The target is protein acetyllysine N-acetyltransferase from Actinomycetes.

Target sequence: MIGNWVDGVERVAVLTGAGISTDSGIPDYRGPAGVWTLDPALEKAFTYRSFLADPAARAAFWRAYRGHPAWRARPNVAHRALAGLERCGVAVRVLTQNIDGLQQRAGSSPRKVLELHGSMHEVVCTGCGVRTPSGPTMARVEAGDTDPRCTACGAVLKLAIVFFGEHLDPDTTGLAERIAANAQLMLVVGSSLRVEPVASLCAVAANAGHRVVIVNRDPTPYDDLAVEVIREPIGTALPEICAALRGA

Starting binder sequence: QKELSDDDREFEGEMLFEFDDETLKEIEKEFKEDLEKKFGEDEIKKLTPVEFDAKFIKYLRETEKKREQ

Backbone model:
Amino acid sequence: MIGNWVDGVERVAVLTGAGISTDSGIPDYRGPAGVWTLDPALEKAFTYRSFLADPAARAAFWRAYRGHPAWRARPNVAHRALAGLERCGVAVRVLTQNIDGLQQRAGSSPRKVLELHGSMHEVVCTGCGVRTPSGPTMARVEAGDTDPRCTACGAVLKLAIVFFGEHLDPDTTGLAERIAANAQLMLVVGSSLRVEPVASLCAVAANAGHRVVIVNRDPTPYDDLAVEVIREPIGTALPEICAALRGA
Amino acid sequence: QKELSDDDREFEGEMLFEFDDETLKEIEKEFKEDLEKKFGEDEIKKLTPVEFDAKFIKYLRETEKKREQ
Repeated sequence: MIGNWVDGVERVAVLTGAGISTDSGIPDYRGPAGVWTLDPALEKAFTYRSFLADPAARAAFWRAYRGHPAWRARPNVAHRALAGLERCGVAVRVLTQNIDGLQQRAGSSPRKVLELHGSMHEVVCTGCGVRTPSGPTMARVEAGDTDPRCTACGAVLKLAIVFFGEHLDPDTTGLAERIAANAQLMLVVGSSLRVEPVASLCAVAANAGHRVVIVNRDPTPYDDLAVEVIREPIGTALPEICAALRGA
Repeated sequence: QKELSDDDREFEGEMLFEFDDETLKEIEKEFKEDLEKKFGEDEIKKLTPVEFDAKFIKYLRETEKKREQ
């Protein structure tokens, strides 16, 4: 049952984490800590300083990402529910910890999906800063390139995602904070809320006097801020929430 | 310094959800550059969050005004 917290909501900020994408076949182990648990030798591969300094770390990174299930994943019903909500009279902003691009592929306006940890669909040159789609670089990796380099300047190429130890873009995090402070409802969907500074965005909303609702299987450090915590599967709960927001 | 008015808060909310990410980042970048030219870094550091937001909202209103022409 959806509570009265949908009443009068015209602006919704939705903070999404790995849990919204698990039904698309992307396991919830992809954070730096999750990958480390499965193969501790990869820790250096996903650490920013080690990636830049060590060709072996870079080779390990590209090998790990070559077979990543996110490359072939498709949006699920939860992603589509959010995209559908945007098409109605509710103003929606998505703040995602995910790098998979599935929210945009579900039909959400790319310019209203804020990718807090970057995107696996872009590559950035660490030397000249040029950004390109990841497809051509991944094709080079598939063909055996263990250390793809920028074709313009020869420097190391990096997937345009936030590595462990890498600073978040302050313009992106600043915008996310402004959105959170100005939403009438903050929905947290599929995030454990354990990775700062992104986790505290729900506290920004609560401190501004806005409603926070958490949809997550497991407890989070911020459950006490929420007017409701929903443990139902996201693929069931989120479509129901979106339907209620349309009818409110 | 004064708290933001209800009208200012509602206006900011409407613009933040109306404009796309790229437009908002560009506007904020232009605002910060303008603010630095007018006041300098030392005076900007003294602004409270509310004072900073009030100046940003004023900048947004001026930007919206130009679009309506």

All structures and binding changes described here are computed predictions, not experimental observations.

## Mutant 1: positions 17 and 25

The binder's phenylalanine 17, in helix 1, goes to alanine, and its lysine 25, in helix 2, to phenylalanine. The starting design, which is the parent, has no reliable pose on the target, so neither residue has known contacts. The double replacement is predicted to reduce affinity. The mutant has no reliable pose either, leaving the loss unexplained.

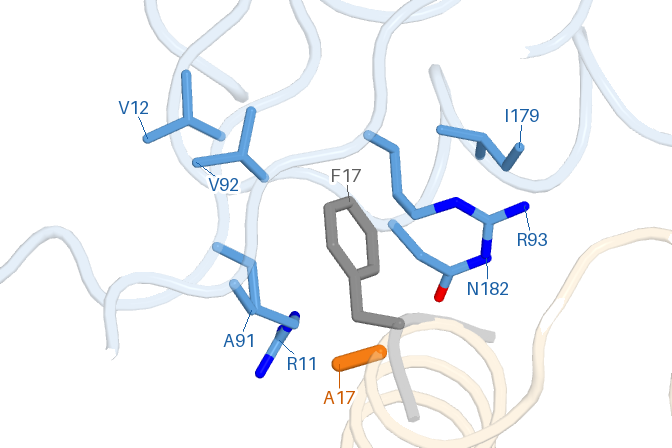
Phenylalanine 17 to alanine, with target Arg11, Val12 and Arg93; in close-ups the old side chain is gray, the new one orange and the target's residues blue. These views use one predicted model apiece and draw its polar contacts as dashes; the discussion ignores those that don't recur across predictions.

## Mutant 2: positions 10 and 28

Glutamate 10 in helix 1 goes to aspartate, and glutamate 28 in helix 2 to tyrosine, neither with assignable contacts. This mutant is likely to bind about as well as the parent, which is kept. With both poses uncertain, the tie says little about either position.

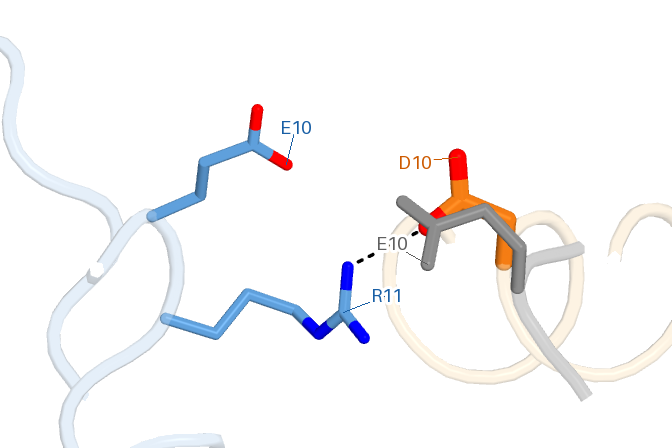
Binder glutamate 10 to aspartate, with the target's own Glu10 and Arg11.

## Mutant 3: positions 17 and 20

Phenylalanine 17 goes to alanine, and aspartate 20, in the loop after helix 1, to serine. Their partners in the parent are unknown. The computed verdict is detrimental. No clear pose emerges, but Ala17 has now appeared in two losing pairs.

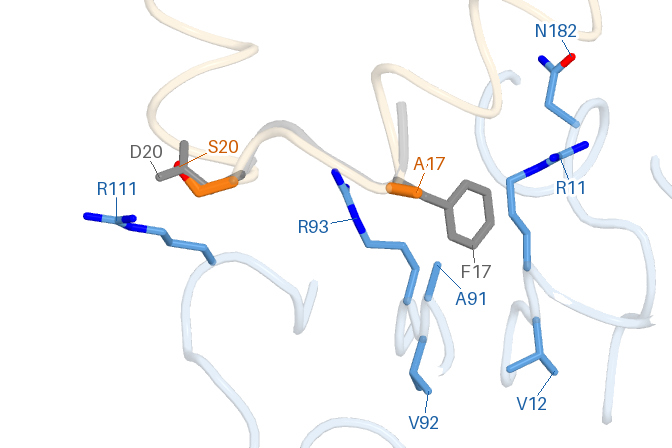
Phenylalanine 17 to alanine and aspartate 20 to serine, with target Arg11, Arg93 and Arg111.

## Mutant 4: positions 17 and 28

Phenylalanine 17 goes to aspartate and glutamate 28 to arginine, again without known contacts. The model flags a possible affinity loss. One replacement turns a hydrophobic ring into a charge and the other reverses a charge; without a dependable pose, either could be responsible.

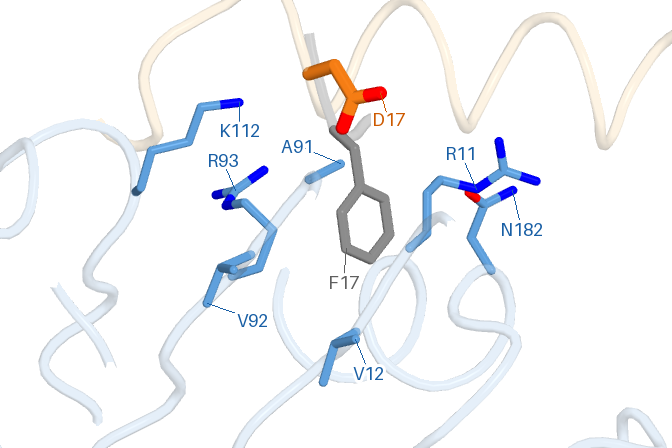
Phenylalanine 17 to aspartate, with target Val12, Ala91 and Arg93.

## Mutant 5: positions 17 and 18

Phenylalanine 17 goes to threonine and glutamate 18 to alanine, both in helix 1 and both without established partners. The replacements are predicted to lower affinity. Placement remains uncertain, though the results so far suggest that smaller side chains cannot stand in for Phe17.

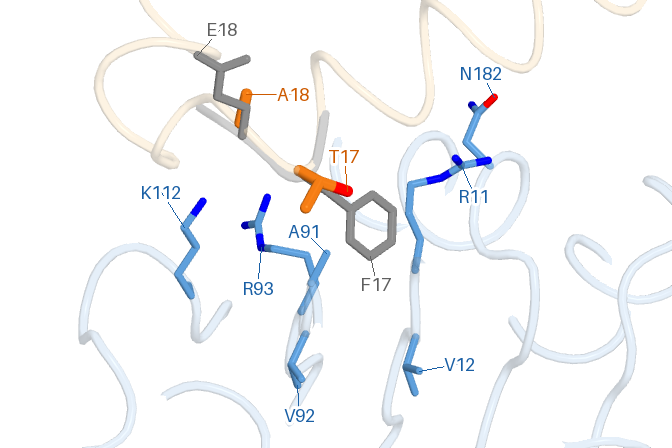
Phenylalanine 17 to threonine and glutamate 18 to alanine, with target Arg11, Arg93 and Lys112.

## Mutant 6: positions 17 and 28

Phenylalanine 17 goes to alanine and glutamate 28 to arginine, in the same unplaced parent. The mutant is expected to bind less avidly, and it also lacks a trustworthy pose. Removal of Phe17 is common to every loss so far, although it is never tested alone.

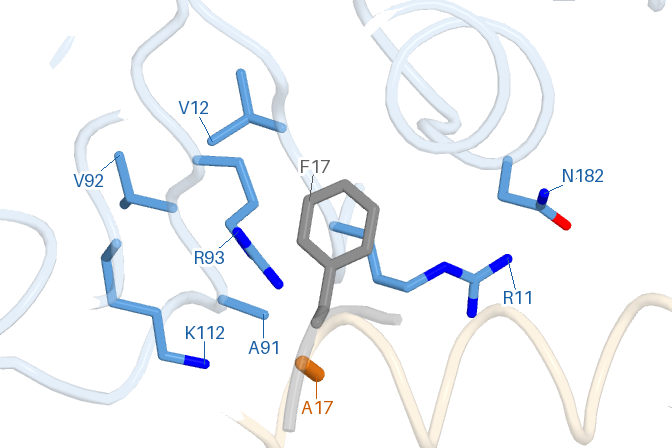
Phenylalanine 17 to alanine, with target Val12, Ala91 and Arg93.

## Mutant 7: positions 21 and 22

At the start of helix 2, aspartate 21 goes to leucine and glutamate 22 to phenylalanine. Neither acid has a defined contact. The predicted verdict is strongly beneficial, and this mutant becomes the parent.

The binder now has a well-defined pose. Leu21 nestles among target Arg93, Arg111, Lys112, Val113, Leu114, Leu175 and Ile179, and its backbone hydrogen-bonds to that of Arg111. Phe22 lies against the same arginine. Hydrophobic residues and the aliphatic stems of basic ones line this site, which probably suits leucine better than a carboxylate that is costly to bury. The two replacements share the credit.

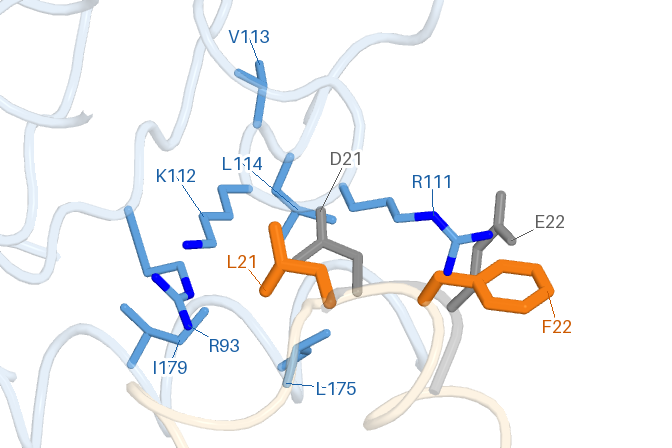
Aspartate 21 to leucine and glutamate 22 to phenylalanine, with target Arg111, Leu114, Leu175 and Ile179.

## Mutant 8: positions 20 and 22

Aspartate 20 goes to glutamate and phenylalanine 22 to tyrosine. Both old residues rest against target Arg111, with Asp20 also forming a salt bridge to it. The prediction flags a large affinity loss. The pose becomes unreliable although only a methylene and a hydroxyl are added, suggesting that the fit around Arg111 leaves little room for at least one of them.

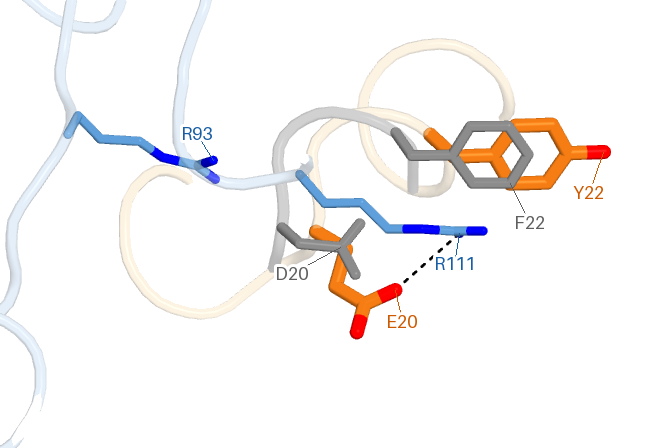
Aspartate 20 to glutamate and phenylalanine 22 to tyrosine, with target Arg93 and Arg111.

## Mutant 9: positions 19 and 21

Phenylalanine 19, in the loop, goes to glutamate, and leucine 21 to valine. Phe19 holds target Arg93 through a backbone hydrogen bond, while Leu21 fills the site around target Leu114. The pair is predicted to reduce affinity sharply, and the binder loses its defined placement. Valine is shorter, branches nearer the backbone and is less comfortable in a helix, so it may fail to fill the site, though Glu19 could also contribute.

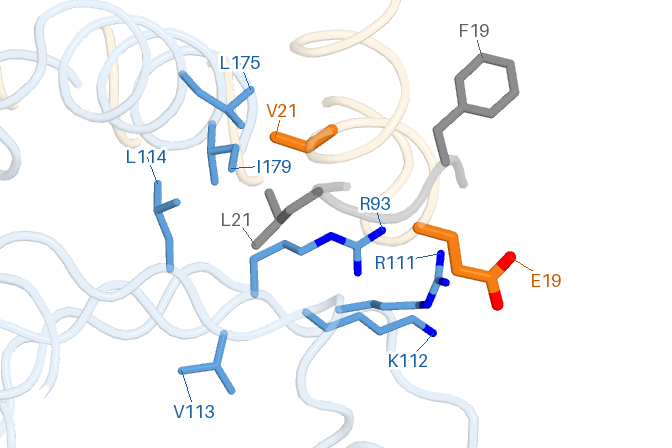
Leucine 21 to valine and phenylalanine 19 to glutamate, laid onto the earlier design's pose, with target Arg93, Arg111 and Leu114.

## Mutant 10: positions 16 and 56

Leucine 16 in helix 1 goes to glycine, and phenylalanine 56 in helix 4 to methionine. Both lean on target Arg178, and Leu16 also meets target Asn182. The mutant is likely to bind far less avidly than the parent. No convincing pose survives. Glycine removes the packing side chain and may loosen the helix, while methionine gives up a flat face against the arginine; either could explain the loss.

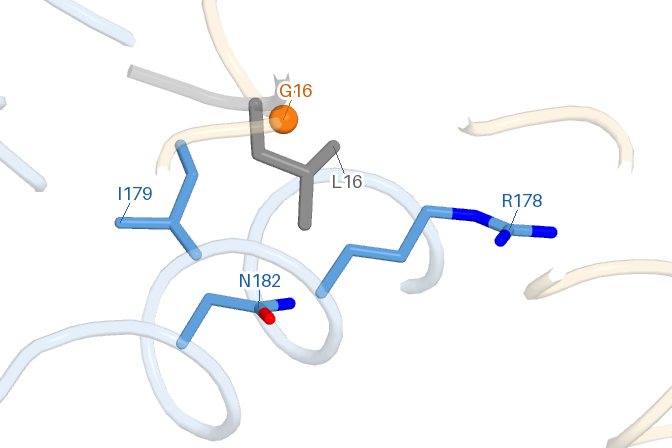
Leucine 16 to glycine, with target Arg178, Ile179 and Asn182.

## Mutant 11: positions 19 and 28

Phenylalanine 19 goes to glutamate and glutamate 28 to tyrosine. Phe19 has its backbone bond to target Arg93, and Glu28 a salt bridge to target Arg178. The computed verdict is beneficial, and both replacements pass into the new parent.

Glu19 keeps the backbone bond, while Tyr28 trades the salt bridge for packing on target Asp171 and Gly174, where glycine plausibly leaves space for a ring. Elsewhere, binder Glu12 gains a hydrogen bond to target Asn182, and binder Leu16 gains a backbone bond to Arg93 and contact with target Ile179. Leu21 lets go of target Leu175 and Ile179.

Glu19 is tolerated here, which points to Val21 as the likelier problem in mutant 9. This pair with Tyr28 also does better than the one in mutant 2, perhaps because there is now a settled interface to extend.

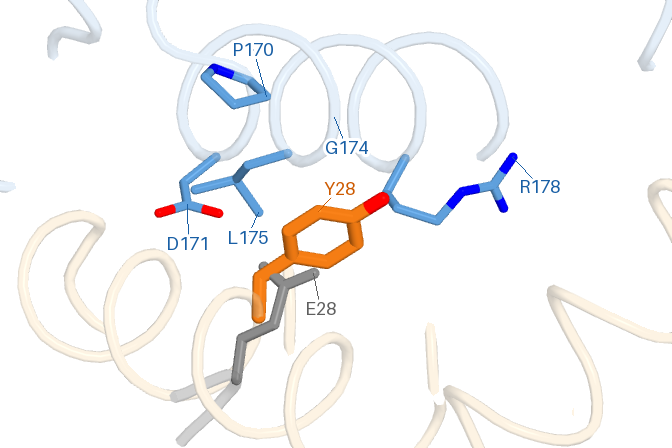
Glutamate 28 to tyrosine, with target Asp171, Gly174 and Arg178.

## Mutant 12: positions 17 and 19

Phenylalanine 17 goes to leucine and glutamate 19 to glutamine. Phe17 sits among target Arg11, Val12, Ala91, Arg93, Ile179, Asn182 and Ala183, and both old residues hydrogen-bond to Arg93 through their backbones. The model flags a possible affinity loss, so the parent stands.

Gln19 retains its bond, but Leu17 loses its own and no longer reaches Val12 or Ala91. Binder Glu12 also loses its bond to Asn182. New contacts from binder Glu18 to target Ala91 and Lys112, and from Tyr28 to target Arg178, apparently do not compensate. Leucine probably underfills the pocket, though the lost charge at 19 may matter too.

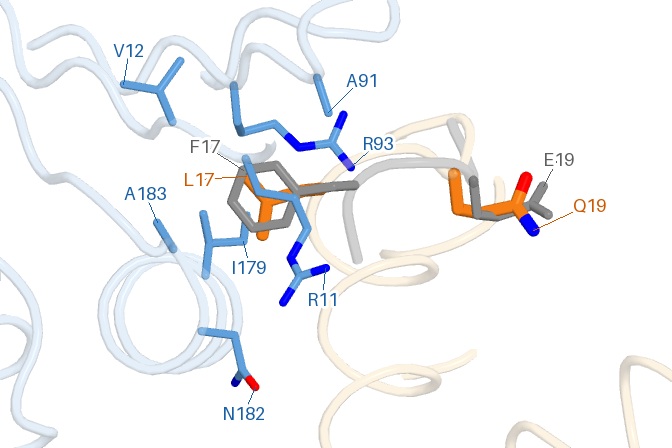
Phenylalanine 17 to leucine and glutamate 19 to glutamine, with target Val12, Ala91 and Arg93.

## Mutant 13: positions 10 and 53

Glutamate 10 goes to aspartate, and aspartate 53 in helix 4 to glutamine. Glu10 forms a salt bridge with target Arg11, while Asp53 packs and pairs with target Arg178. The replacements are predicted to weaken binding greatly, and the pose is no longer credible. Glutamine cannot form a salt bridge, and the shorter aspartate may not reach Arg11. Mutant 2 does not clear Asp10, since that comparison has no defined interface to disrupt.

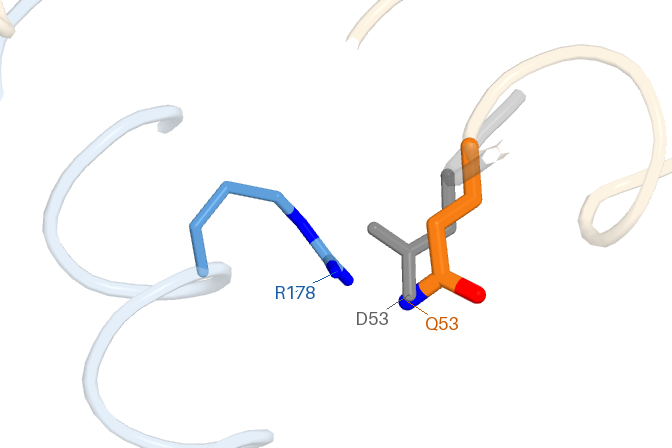
Aspartate 53 to glutamine, laid onto the earlier design's pose, with target Arg178.

## Mutant 14: positions 16 and 17

Leucine 16 goes to aspartate and phenylalanine 17 to serine. Leu16 covers target Arg178, Ile179 and Asn182, Phe17 occupies the adjoining pocket, and both backbones bond to target Arg93. This mutant is expected to bind much less avidly, and it cannot be placed with confidence. Small polar residues presumably leave the hydrophobic surface uncovered, however many arginines lie nearby.

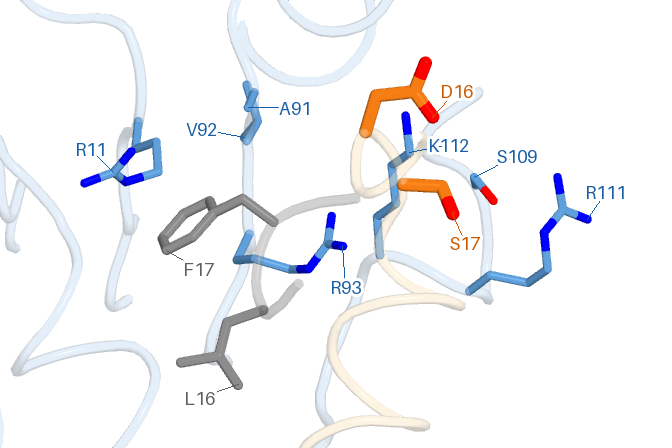
Phenylalanine 17 to serine and leucine 16 to aspartate, laid onto the earlier design's pose, with target Arg11, Ala91 and Arg93.

## Mutant 15: positions 32 and 56

Lysine 32 in helix 2 goes to arginine, and phenylalanine 56 to tryptophan. Lys32 has a salt bridge to target Asp171, and Phe56 rests on target Arg178. The predicted verdict is beneficial, and the mutant takes over as parent.

Arg32 keeps the salt bridge and adds packing on target Pro170. Trp56 stays on Arg178, where its larger ring may offer more surface to the arginine. Each preserves the old chemistry while enlarging the side chain, and their contributions cannot be separated.

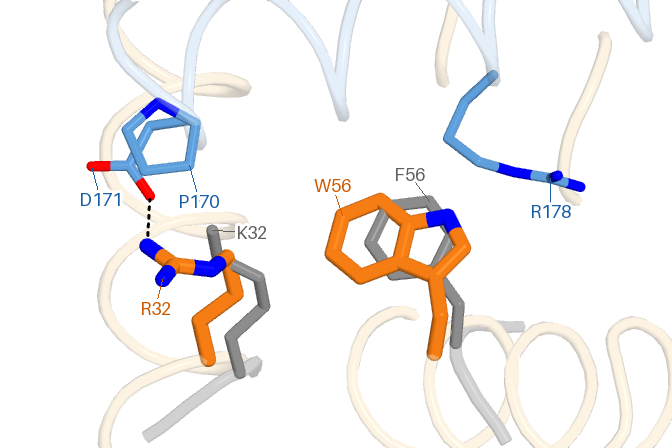
Lysine 32 to arginine and phenylalanine 56 to tryptophan, with target Pro170, Asp171 and Arg178.

## Mutant 16: positions 21 and 32

Leucine 21 goes to tyrosine and arginine 32 to histidine. Leu21 contacts target Arg93 and the stretch from Arg111 to Leu114, while Arg32 holds target Pro170 and Asp171. The prediction flags a large affinity loss.

Tyr21 keeps Arg111 and Leu114 and reaches target Leu175 and Thr172, hydrogen-bonding to the latter, but leaves Arg93, Lys112 and Val113. His32 only grazes Asp171. Binder Lys25 stops packing on Thr172, as does binder Asp53 on target Arg178. Tyrosine seems too bulky to sit as leucine does, and histidine is probably too short and too weakly charged to replace arginine.

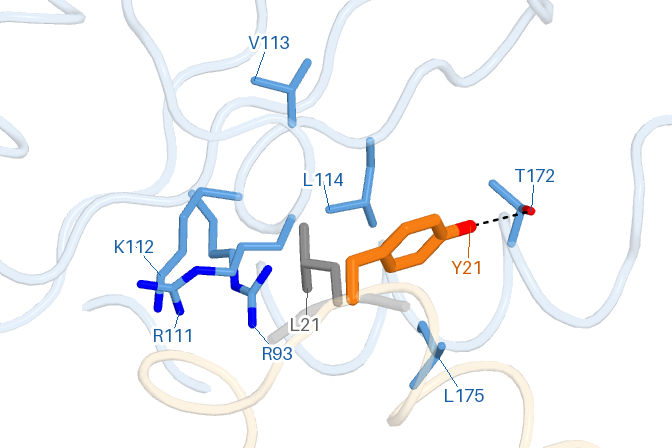
Leucine 21 to tyrosine, with target Arg111, Leu114, Thr172 and Leu175.

## Mutant 17: positions 12 and 17

Glutamate 12 in helix 1 goes to methionine, and phenylalanine 17 to histidine. Glu12 has a salt bridge to target Arg178 and both touches and hydrogen-bonds to target Asn182; Phe17 fills the pocket beside target Val12 and Ala91. The pair is predicted to reduce affinity severely.

Met12 keeps only the packing on Asn182. His17 preserves the backbone bond to target Arg93 but loses Val12, Ala91 and Asn182. The missing polar bonds and the smaller, more polar ring could each account for the drop.

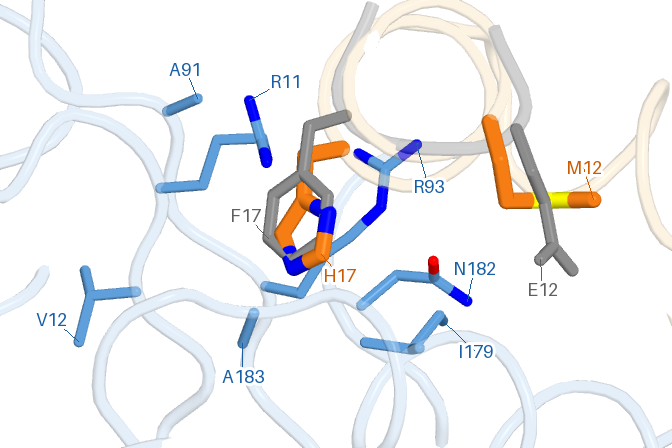
Phenylalanine 17 to histidine and glutamate 12 to methionine, with target Val12, Ala91, Arg93 and Asn182.

## Mutant 18: positions 25 and 33

In helix 2, lysine 25 goes to leucine and glutamate 33 to lysine. Lys25 forms a salt bridge with target Asp169, packs on target Asp171 and Thr172, and hydrogen-bonds to Thr172. Glu33 has no lasting target contact. The mutant is likely to bind about as well as the parent, which is retained.

Leu25 gives up both polar bonds, keeps the packing and adds target Leu175, plausibly an even trade. Lys33 remains unengaged.

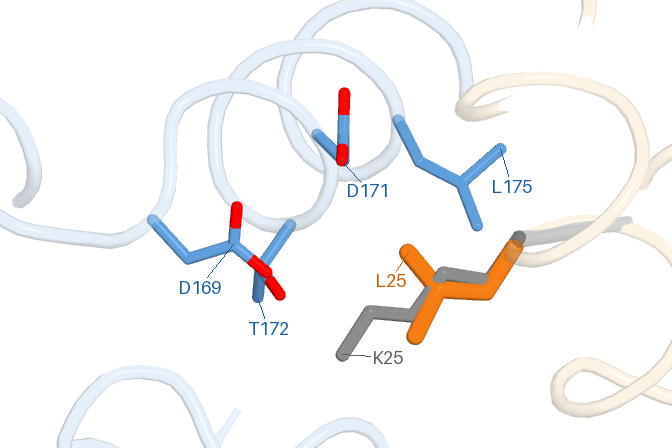
Lysine 25 to leucine, with target Asp169, Asp171, Thr172 and Leu175.

## What the predictions favor

The best design is mutant 15, predicted to bind far better than the start and with a confidently modelled interface. It carries Glu19, Leu21, Phe22, Tyr28, Arg32 and Trp56.

Final binder sequence: QKELSDDDREFEGEMLFEEDLFTLKEIYKEFREDLEKKFGEDEIKKLTPVEFDAKWIKYLRETEKKREQ

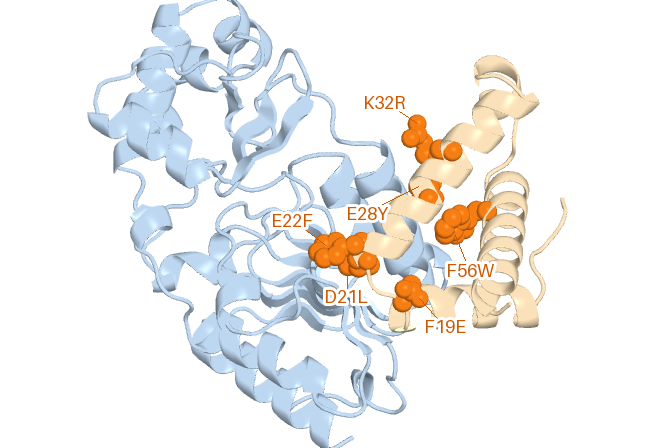
The whole final complex, with the target pale blue, the binder pale orange and the side chains that differ from the start as orange spheres.

The predictions favor a hydrophobic center made of binder Leu16, Phe17 and Leu21. Position 17 appears to need a full phenyl ring reaching target Val12 and Ala91, and position 21 a leucine against the target's stretch from Arg111 to Leu114. Backbone bonds from binder positions 16, 17 and 19 to target Arg93, and from 21 to target Arg111, help seat this center.

Around it, the target's arginines are best met by acids and aromatic rings: binder Glu10 at Arg11, Asp20 and Phe22 at Arg111, and Glu12, Asp53 and Trp56 at Arg178. Along binder helix 2, the model favors tyrosine at 28 over target Gly174 and arginine at 32 beside target Asp171. Position 25 accepts lysine or leucine, and 33 appears indifferent to the sign of its charge.

Since every mutant carries two replacements, these preferences are inferences. The predictions argue against small or polar residues at 16 and 17, any smaller substitute for Phe17, valine or tyrosine at 21, and histidine at 32. They also discourage neutralizing the acids that face target Arg178 from positions 12 and 53, or making even conservative changes beside target Arg111.